# Fitting a nanobody to a greasy patch among positive charges

This site on a DUF3887 domain-containing protein from an unclassified Rhodanobacter poses a mixed chemical problem. Its aliphatic and aromatic side chains sit among lysines and arginines, so a binder has to cover nonpolar surface without stranding charged groups away from water.

Target sequence: MSSKLLDDLDHGQYAAAGADFDTKMKVLTPERLQSFWEKLPERWGALGARDNARLVQKDGNDIVVTPLHFGDKVANAVVVCTPAGQISGFHVFLQP

Starting nanobody (VHH): EVQLVESGGGLVQAGGSLRLSCVASGITMKDHLLAWYRQPPGNERDWVATIYRGTAYYADSVKGRFTVSRDNAKNTLYLQMNSLEPEDTATYYCWDFDKIIWGQGTLVTVSS

Computed backbone of the complex, before any changes:
Amino acid sequence: MSSKLLDDLDHGQYAAAGADFDTKMKVLTPERLQSFWEKLPERWGALGARDNARLVQKDGNDIVVTPLHFGDKVANAVVVCTPAGQISGFHVFLQP
Amino acid sequence: EVQLVESGGGLVQAGGSLRLSCVASGITMKDHLLAWYRQPPGNERDWVATIYRGTAYYADSVKGRFTVSRDNAKNTLYLQMNSLEPEDTATYYCWDFDKIIWGQGTLVTVSS
Repeated sequence: MSSKLLDDLDHGQYAAAGADFDTKMKVLTPERLQSFWEKLPERWGALGARDNARLVQKDGNDIVVTPLHFGDKVANAVVVCTPAGQISGFHVFLQP
Repeated sequence: EVQLVESGGGLVQAGGSLRLSCVASGITMKDHLLAWYRQPPGNERDWVATIYRGTAYYADSVKGRFTVSRDNAKNTLYLQMNSLEPEDTATYYCWDFDKIIWGQGTLVTVSS
């Protein structure tokens, strides 16, 4: 689920990326996802490798954290997946 | 320079209230997707609340106790926190999704 979201964003498939969003996440329209995803390398450097994802289970949800390399910076992409198969959270922030 | 600056954190007893502010400079927040997150000691950042125009969403753990709002004239995002519990102890961050910026955070400590 989380790797599918990131793969869709990497391939410019912004409508597909949001297909499993829950109701509150639908404020992230394909247009907002595109603007967001395209700005990351402008701000942090060219997108490079992903490190191995790690899974954290909290409150019945799967929280998948995938480190993304932007030049010499690393940011955590965090995807929250519900048991019902929806994405209920998505954010990216630089590691300290 | 584009910045978000959080303030209003501190030490408060359980049952108390705090109001956090996030002031933007160098950008206008109007019509942006804005959020509050928190990072408890030793944990990942957790979503707290999101506001887009007039619609607000809350995590179940804070629903009914926290209120997110914005004042576009002051370019400021607020989080009113009532009935605080020790589990609310965290560094609180504001987030502007459209500009891809976080503030540096403000620490809230809730003692029993």

Residues are numbered sequentially along each chain, without an antibody numbering scheme. All structures and outcomes here came from calculation, and none was measured experimentally.

At the start, the nanobody's CDR3 lay against the target's L28 and helical residues R32, F36, K39, L40, R43 and W44. CDR1 and CDR2 met the target around V27 and R32, while the framework reached its strands. Each variant was built on the running best and compared with it, and every mutation was in the nanobody.

## 1. F97I and I100L

The CDR3 mutations F97I and I100L were predicted to impair binding. F97 had rested against the target's L28, R32 and F36, and I100 against its F36, K39, L40 and W44. The variant could not be placed reliably. Both replacements were hydrophobic, which suggests that shape mattered as well as greasiness.

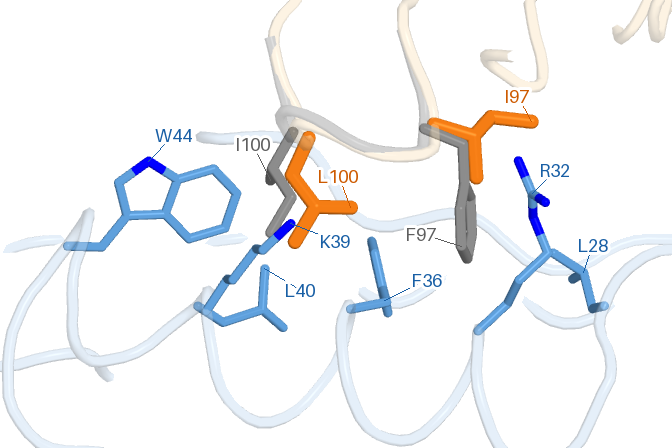
F97I and I100L overlaid on the earlier pose near target L28, R32, F36 and L40, with old side chains gray, new ones orange and target residues blue. These views use one predicted model apiece and draw its polar contacts as dashes; the discussion ignores those that don't recur across predictions.

## 2. D31N and L33F

With D31N and L33F in CDR1, predicted binding was reduced. D31 had only grazed the target's R32, whereas L33 had sat against its V27 and R32. A rigid phenyl ring may have fitted less well than leucine, but the model gave no dependable arrangement in which to check.

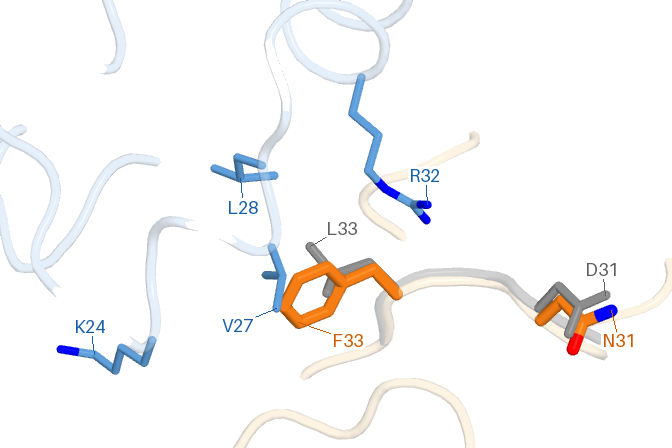
D31N and L33F overlaid on the earlier pose beside target V27, L28 and R32.

## 3. D98N and I100P

The calculation disfavored D98N with I100P. In CDR3, D98 had formed a salt bridge with the target's R32 and a backbone hydrogen bond with its K39. Asparagine removed the charge, while proline shortened the hydrophobic reach at 100 and restricted the backbone. Either could explain why the binding mode became uncertain.

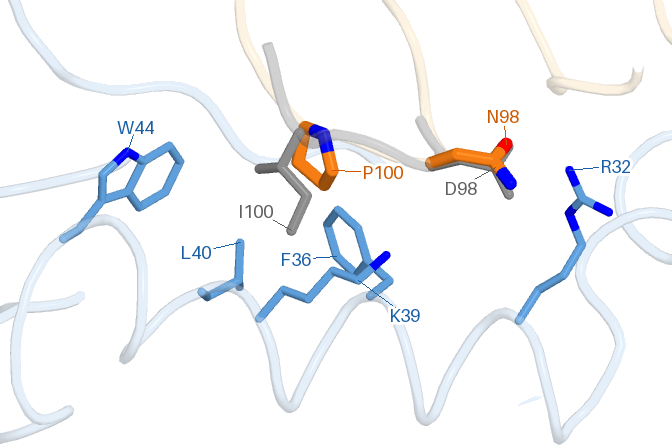
D98N and I100P overlaid on the earlier pose near target R32, F36, K39 and L40.

## 4. F97L and D98G

The variant carrying F97L and D98G was predicted to bind worse. It gave up both the ring and the carboxylate that had met the target's R32, and glycine probably loosened CDR3. No trustworthy complex emerged, so the starting design remained the running best.

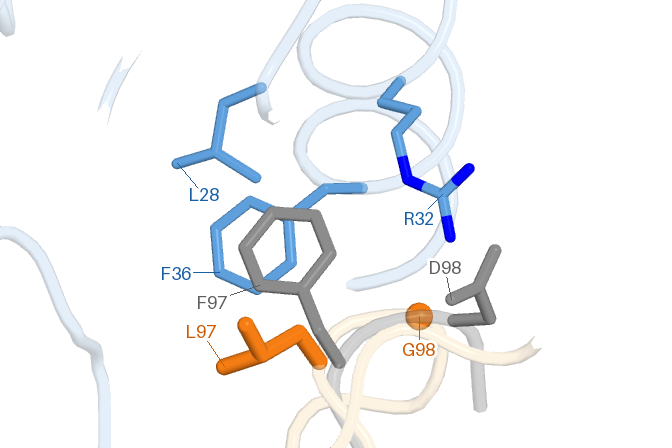
F97L and D98G overlaid on the earlier pose with target L28, R32 and F36.

## 5. Y57F and K99E

Y57F in CDR2 and K99E in CDR3 were predicted to improve binding. F57 kept tyrosine's contacts with the target's K24 and V27, so the hydroxyl appeared dispensable. E99 retained the backbone hydrogen bond to the target's R43 and added a salt bridge with it. Replacing a like charge with an opposite one is a plausible source of the gain, though neither mutation was tested alone. Both were carried forward.

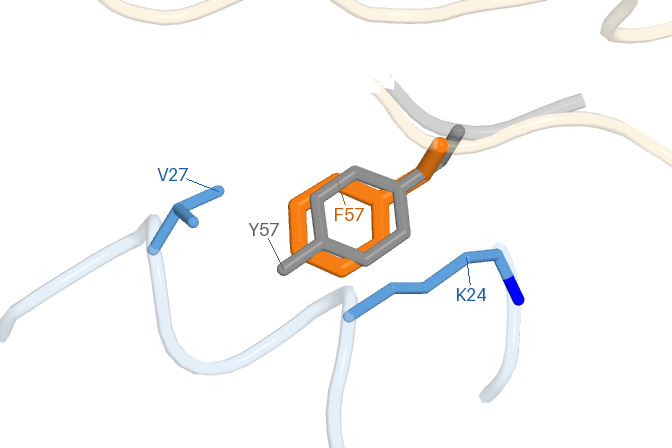
Y57F beside target K24 and V27.

## 6. D31Q and F57L

Predicted binding was reduced by D31Q with F57L. In the running best, D31 made a backbone hydrogen bond with the target's R32, but Q31 merely brushed that residue. L57 still met the target's K24 and lost V27. The broader ring seemed better able to span both, although the change at 31 may also have cost something.

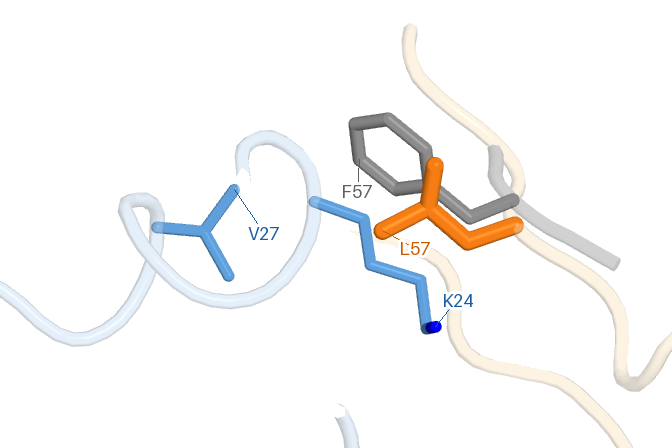
F57L with target K24 and V27.

## 7. L33M and F97Y

L33M and F97Y were strongly disfavored by the calculation. L33 had covered the target's V27, L28 and R32, and F97 its L28, R32 and F36, so both mutations disturbed the same patch. The new contacts could not be established. Methionine's flexibility or a tyrosine hydroxyl in nonpolar surroundings could have been responsible.

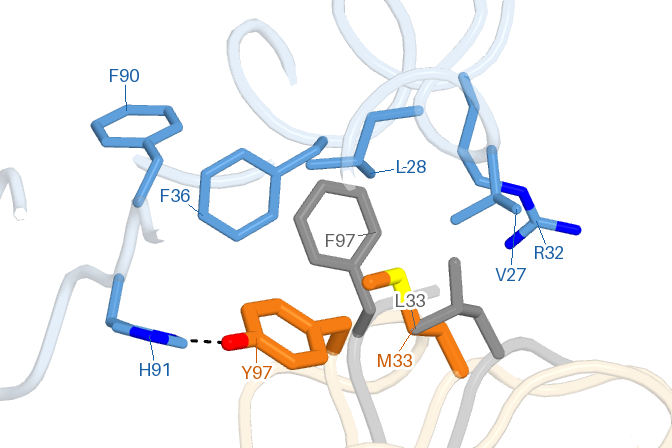
L33M and F97Y among target V27, L28, R32, F36 and F90.

## 8. Y52H and F57D

The CDR2 pair Y52H and F57D was predicted to impair binding. H52 made a hydrogen bond with the target's R32, against which Y52 had leaned. D57 lost the target's V27 and scarcely reached K24. An acid near a lysine sounds attractive, but no salt bridge formed, and the lost nonpolar contact may have outweighed any gain at 52.

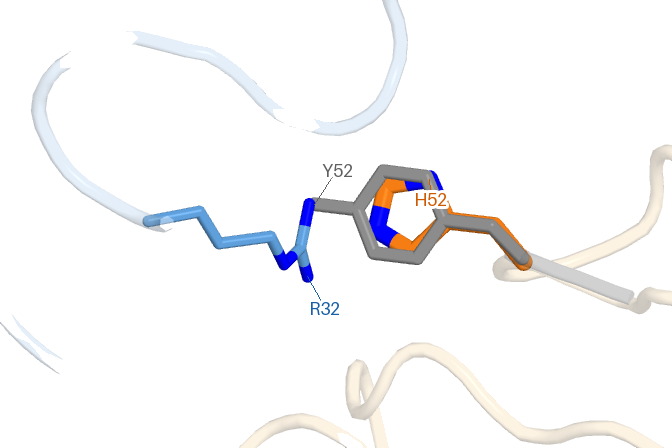
Y52H next to target R32.

## 9. E99Y and I100T

With E99Y and I100T, the nanobody was predicted to bind worse. Y99 lost the salt bridge and backbone hydrogen bond to the target's R43, keeping only marginal contact with it and K39. The smaller, more polar T100 held on to the target's F36 but let go of K39, L40 and W44. Both charge pairing and hydrophobic coverage had diminished.

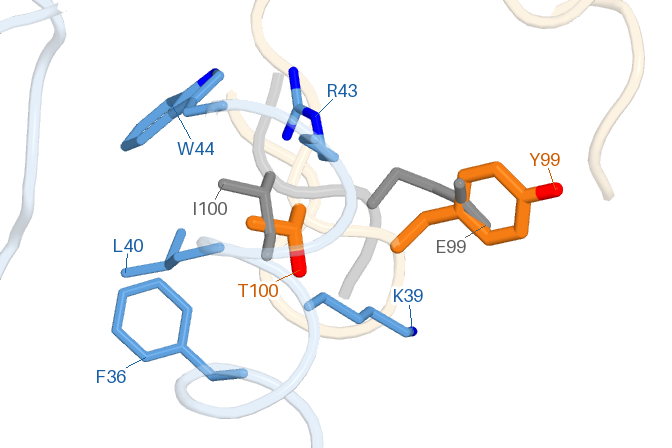
E99Y and I100T facing target F36, K39, L40, R43 and W44.

## 10. D98S and I100Y

D98S with I100Y greatly reduced predicted binding, and the docking geometry was unreliable. Serine could not reproduce the salt bridge from D98 to the target's R32. Tyrosine may also have been too bulky for the space that I100 had occupied among the target's F36, K39, L40 and W44.

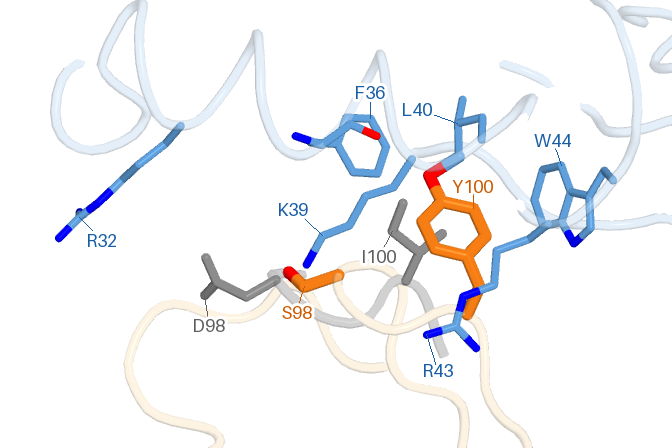
D98S and I100Y near target R32, F36, K39, L40 and W44.

## 11. F97W and I100V

F97W and I100V were predicted to improve binding greatly. W97 kept the target's L28 and F36, gave up R32 and reached F90 on a strand. V100 kept the target's F36, K39 and L40, exchanging W44 for R43. Elsewhere, the nanobody's Y52 drew away from target R32, and its D98 lost the backbone hydrogen bond to target K39.

The larger indole probably filled the space between helix and strand more completely, while valine preserved a branched, nonpolar neighbor. The pair entered the running best together, with their separate contributions unresolved.

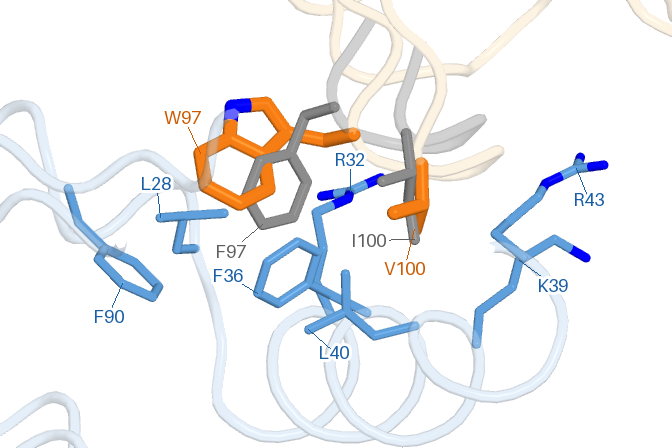
F97W and I100V against target L28, F36, K39, L40, R43 and F90.

## 12. L33M and W97Y

The variant with L33M and W97Y was predicted to bind far worse. It replaced the leucine over the target's V27, L28 and R32, along with the indole touching its L28, F36 and F90. As in variant 7, methionine at 33 with tyrosine at 97 yielded no convincing complex, and the blame could not be divided.

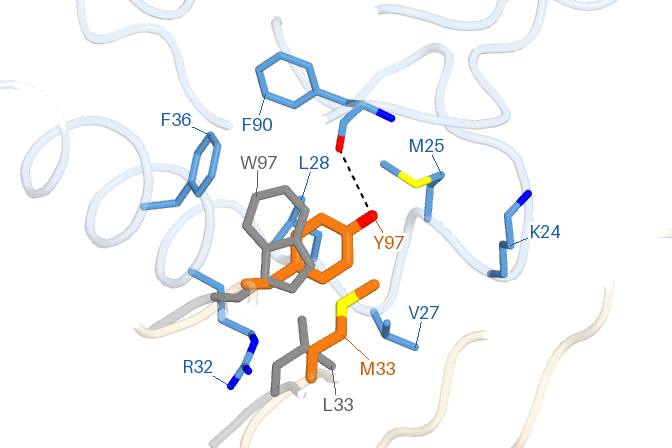
L33M and W97Y near target V27, L28, R32, F36 and F90.

## 13. W97I and D98S

The calculation strongly disfavored W97I with D98S. Isoleucine was probably too small to span the target's L28, F36 and F90 as tryptophan had, and serine removed the charge paired with its R32. These remain inferences from the old contacts, because the variant's position was uncertain.

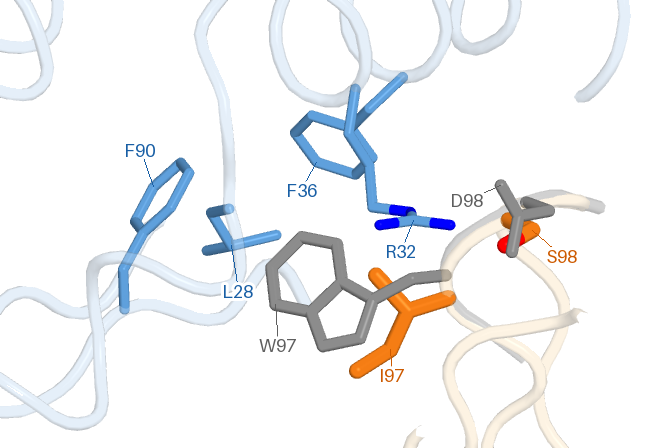
W97I and D98S overlaid on the earlier pose with target L28, R32, F36 and F90.

## 14. M29I and W97F

M29I and W97F reduced predicted binding. Neither residue at CDR1 position 29 touched the target consistently. F97 returned to the target's L28, R32 and F36 but lost F90. The nanobody's Y52 regained target R32 and its V100 picked up target W44, while its L33 lost target L28. This supports the value of tryptophan's reach, although an indirect effect of M29I cannot be excluded.

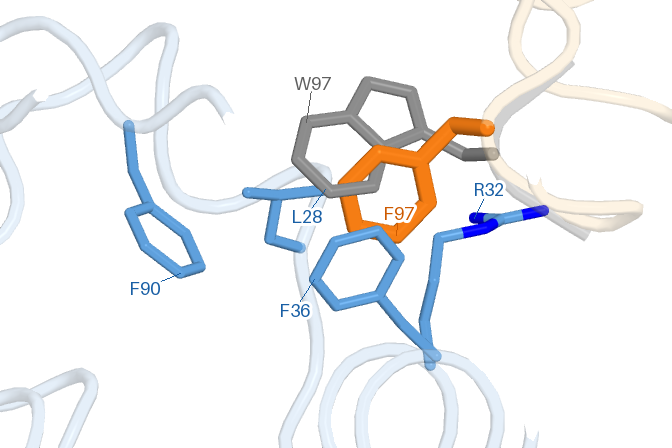
W97F among target L28, R32, F36 and F90.

## 15. L33F and E99L

L33F with E99L was predicted to impair binding severely. Leucine at 99 could not sustain the salt bridge to the target's R43, and phenylalanine at 33 added bulk beside its V27, L28 and R32. The model did not settle on a credible interface, leaving both explanations open.

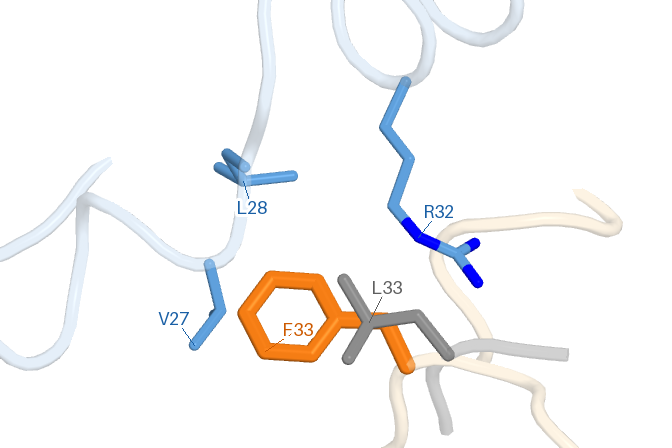
L33F beside target V27, L28 and R32.

## 16. W97L and E99D

Predicted binding fell sharply with W97L and E99D. Leucine offered much less surface to the target's L28, F36 and F90. Aspartate kept the charge at 99 but shortened its reach toward the target's R43. With no reliable placement and position 97 also changed, this variant could not show whether aspartate alone would serve.

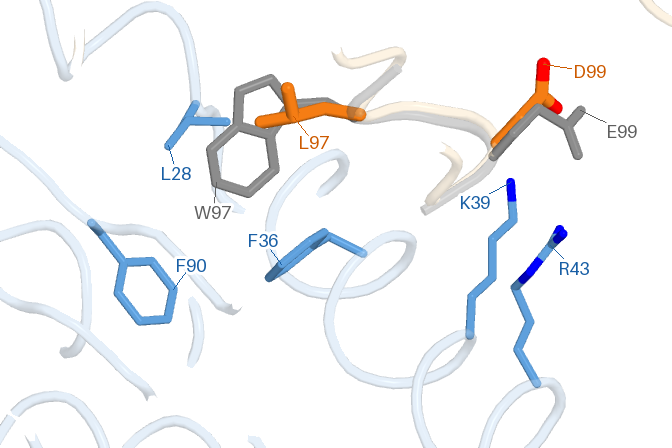
W97L and E99D near target L28, F36, K39, R43 and F90.

## 17. D31G and Y52D

D31G and Y52D were favored by the calculation. Position 31 stayed at the fringe of the target's R32, but D52 formed a salt bridge with that arginine, which Y52 had by then hardly touched. The nanobody's D98 lost its own bridge to target R32, and its framework R45 gained a backbone hydrogen bond with target H91.

The arginine had thus changed partners. CDR2 may have offered better pairing geometry, or glycine may have helped the neighboring loop adjust. Both mutations were carried forward.

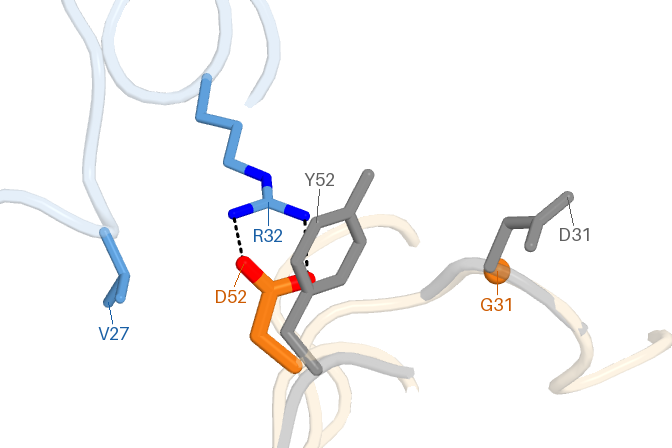
D31G and Y52D near target V27 and R32.

## 18. G31T and L33F

With G31T and L33F, the nanobody was predicted to bind much worse. T31 made no consistent target contact, where glycine had made little, and F33 touched the same target V27, L28 and R32 as leucine. The contacts did not explain so large a loss, though every variant containing L33F had been disfavored.

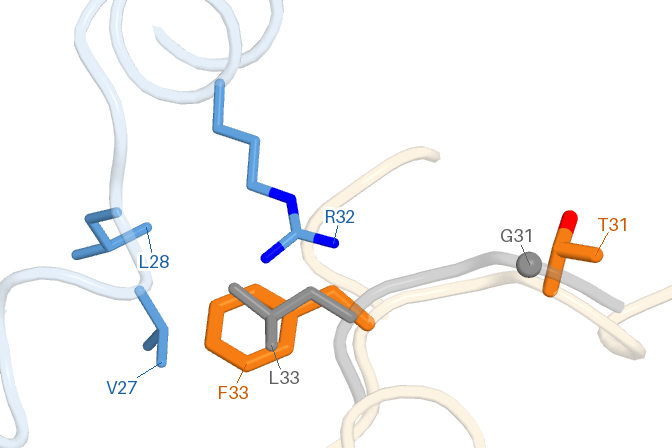
G31T and L33F beside target V27, L28 and R32.

## 19. D52P and E99F

D52P and E99F were predicted to impair binding. P52 lay against the target's V27 but gave up the salt bridge to R32. In the running best, E99 paired with both K39 and R43 of the target. F99 lost those ionic contacts, though it rested against R43 and kept the backbone hydrogen bond.

The nanobody's D98 recovered its bridge to target R32 and its G31 gained a backbone hydrogen bond there, while its V100 lost target R43. The new contacts apparently did not make up for the missing acids.

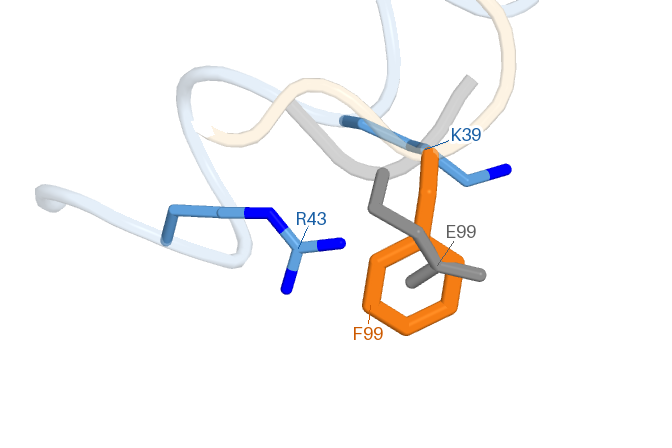
E99F next to target K39 and R43.

## What this target wants from a binder

The overall best was variant 17, which carried D31G, Y52D, Y57F, F97W, K99E and I100V. It was predicted to bind far better than the starting design, with a confidently modelled interface.

Final nanobody: EVQLVESGGGLVQAGGSLRLSCVASGITMKGHLLAWYRQPPGNERDWVATIDRGTAFYADSVKGRFTVSRDNAKNTLYLQMNSLEPEDTATYYCWDWDEVIWGQGTLVTVSS

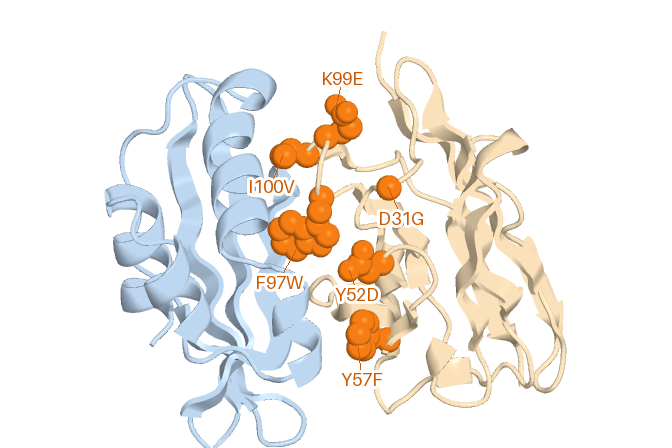
The final complex, with the target pale blue, the nanobody pale orange and side chains that differ from the start shown as orange spheres.

The predictions favor a closely fitted hydrophobic center. On the nanobody, that means tryptophan at 97 reaching target L28, F36 and F90, and a compact branched residue such as valine at 100 against target F36 and L40. They also favor leucine at 33 over target V27 and L28, and an aromatic ring at 57 across target K24 and V27.

Around that center, they favor acids that can reach a partner: the nanobody's D52 for target R32, and its E99 for target K39 and R43. Glycine at 31 accompanied D52 but made little contact itself. The nanobody's R53 remained near target R32, a possible repulsion that went untested.

Other supporting positions were never varied. The nanobody's E44 and D46 paired with target R54 and K58, its W47 and W95 met target K24 and F36 respectively, and its Y37, R45 and W102 lined the target strand from F90 to F93.

Since mutations always came in pairs, the warnings are provisional. The predictions argue against smaller residues or tyrosine at 97, phenylalanine or methionine at 33, bulky or polar residues at 100, and removing the acid at 52 or 99. They also discourage trading the ring at 57 for leucine or aspartate, even with a target lysine close by.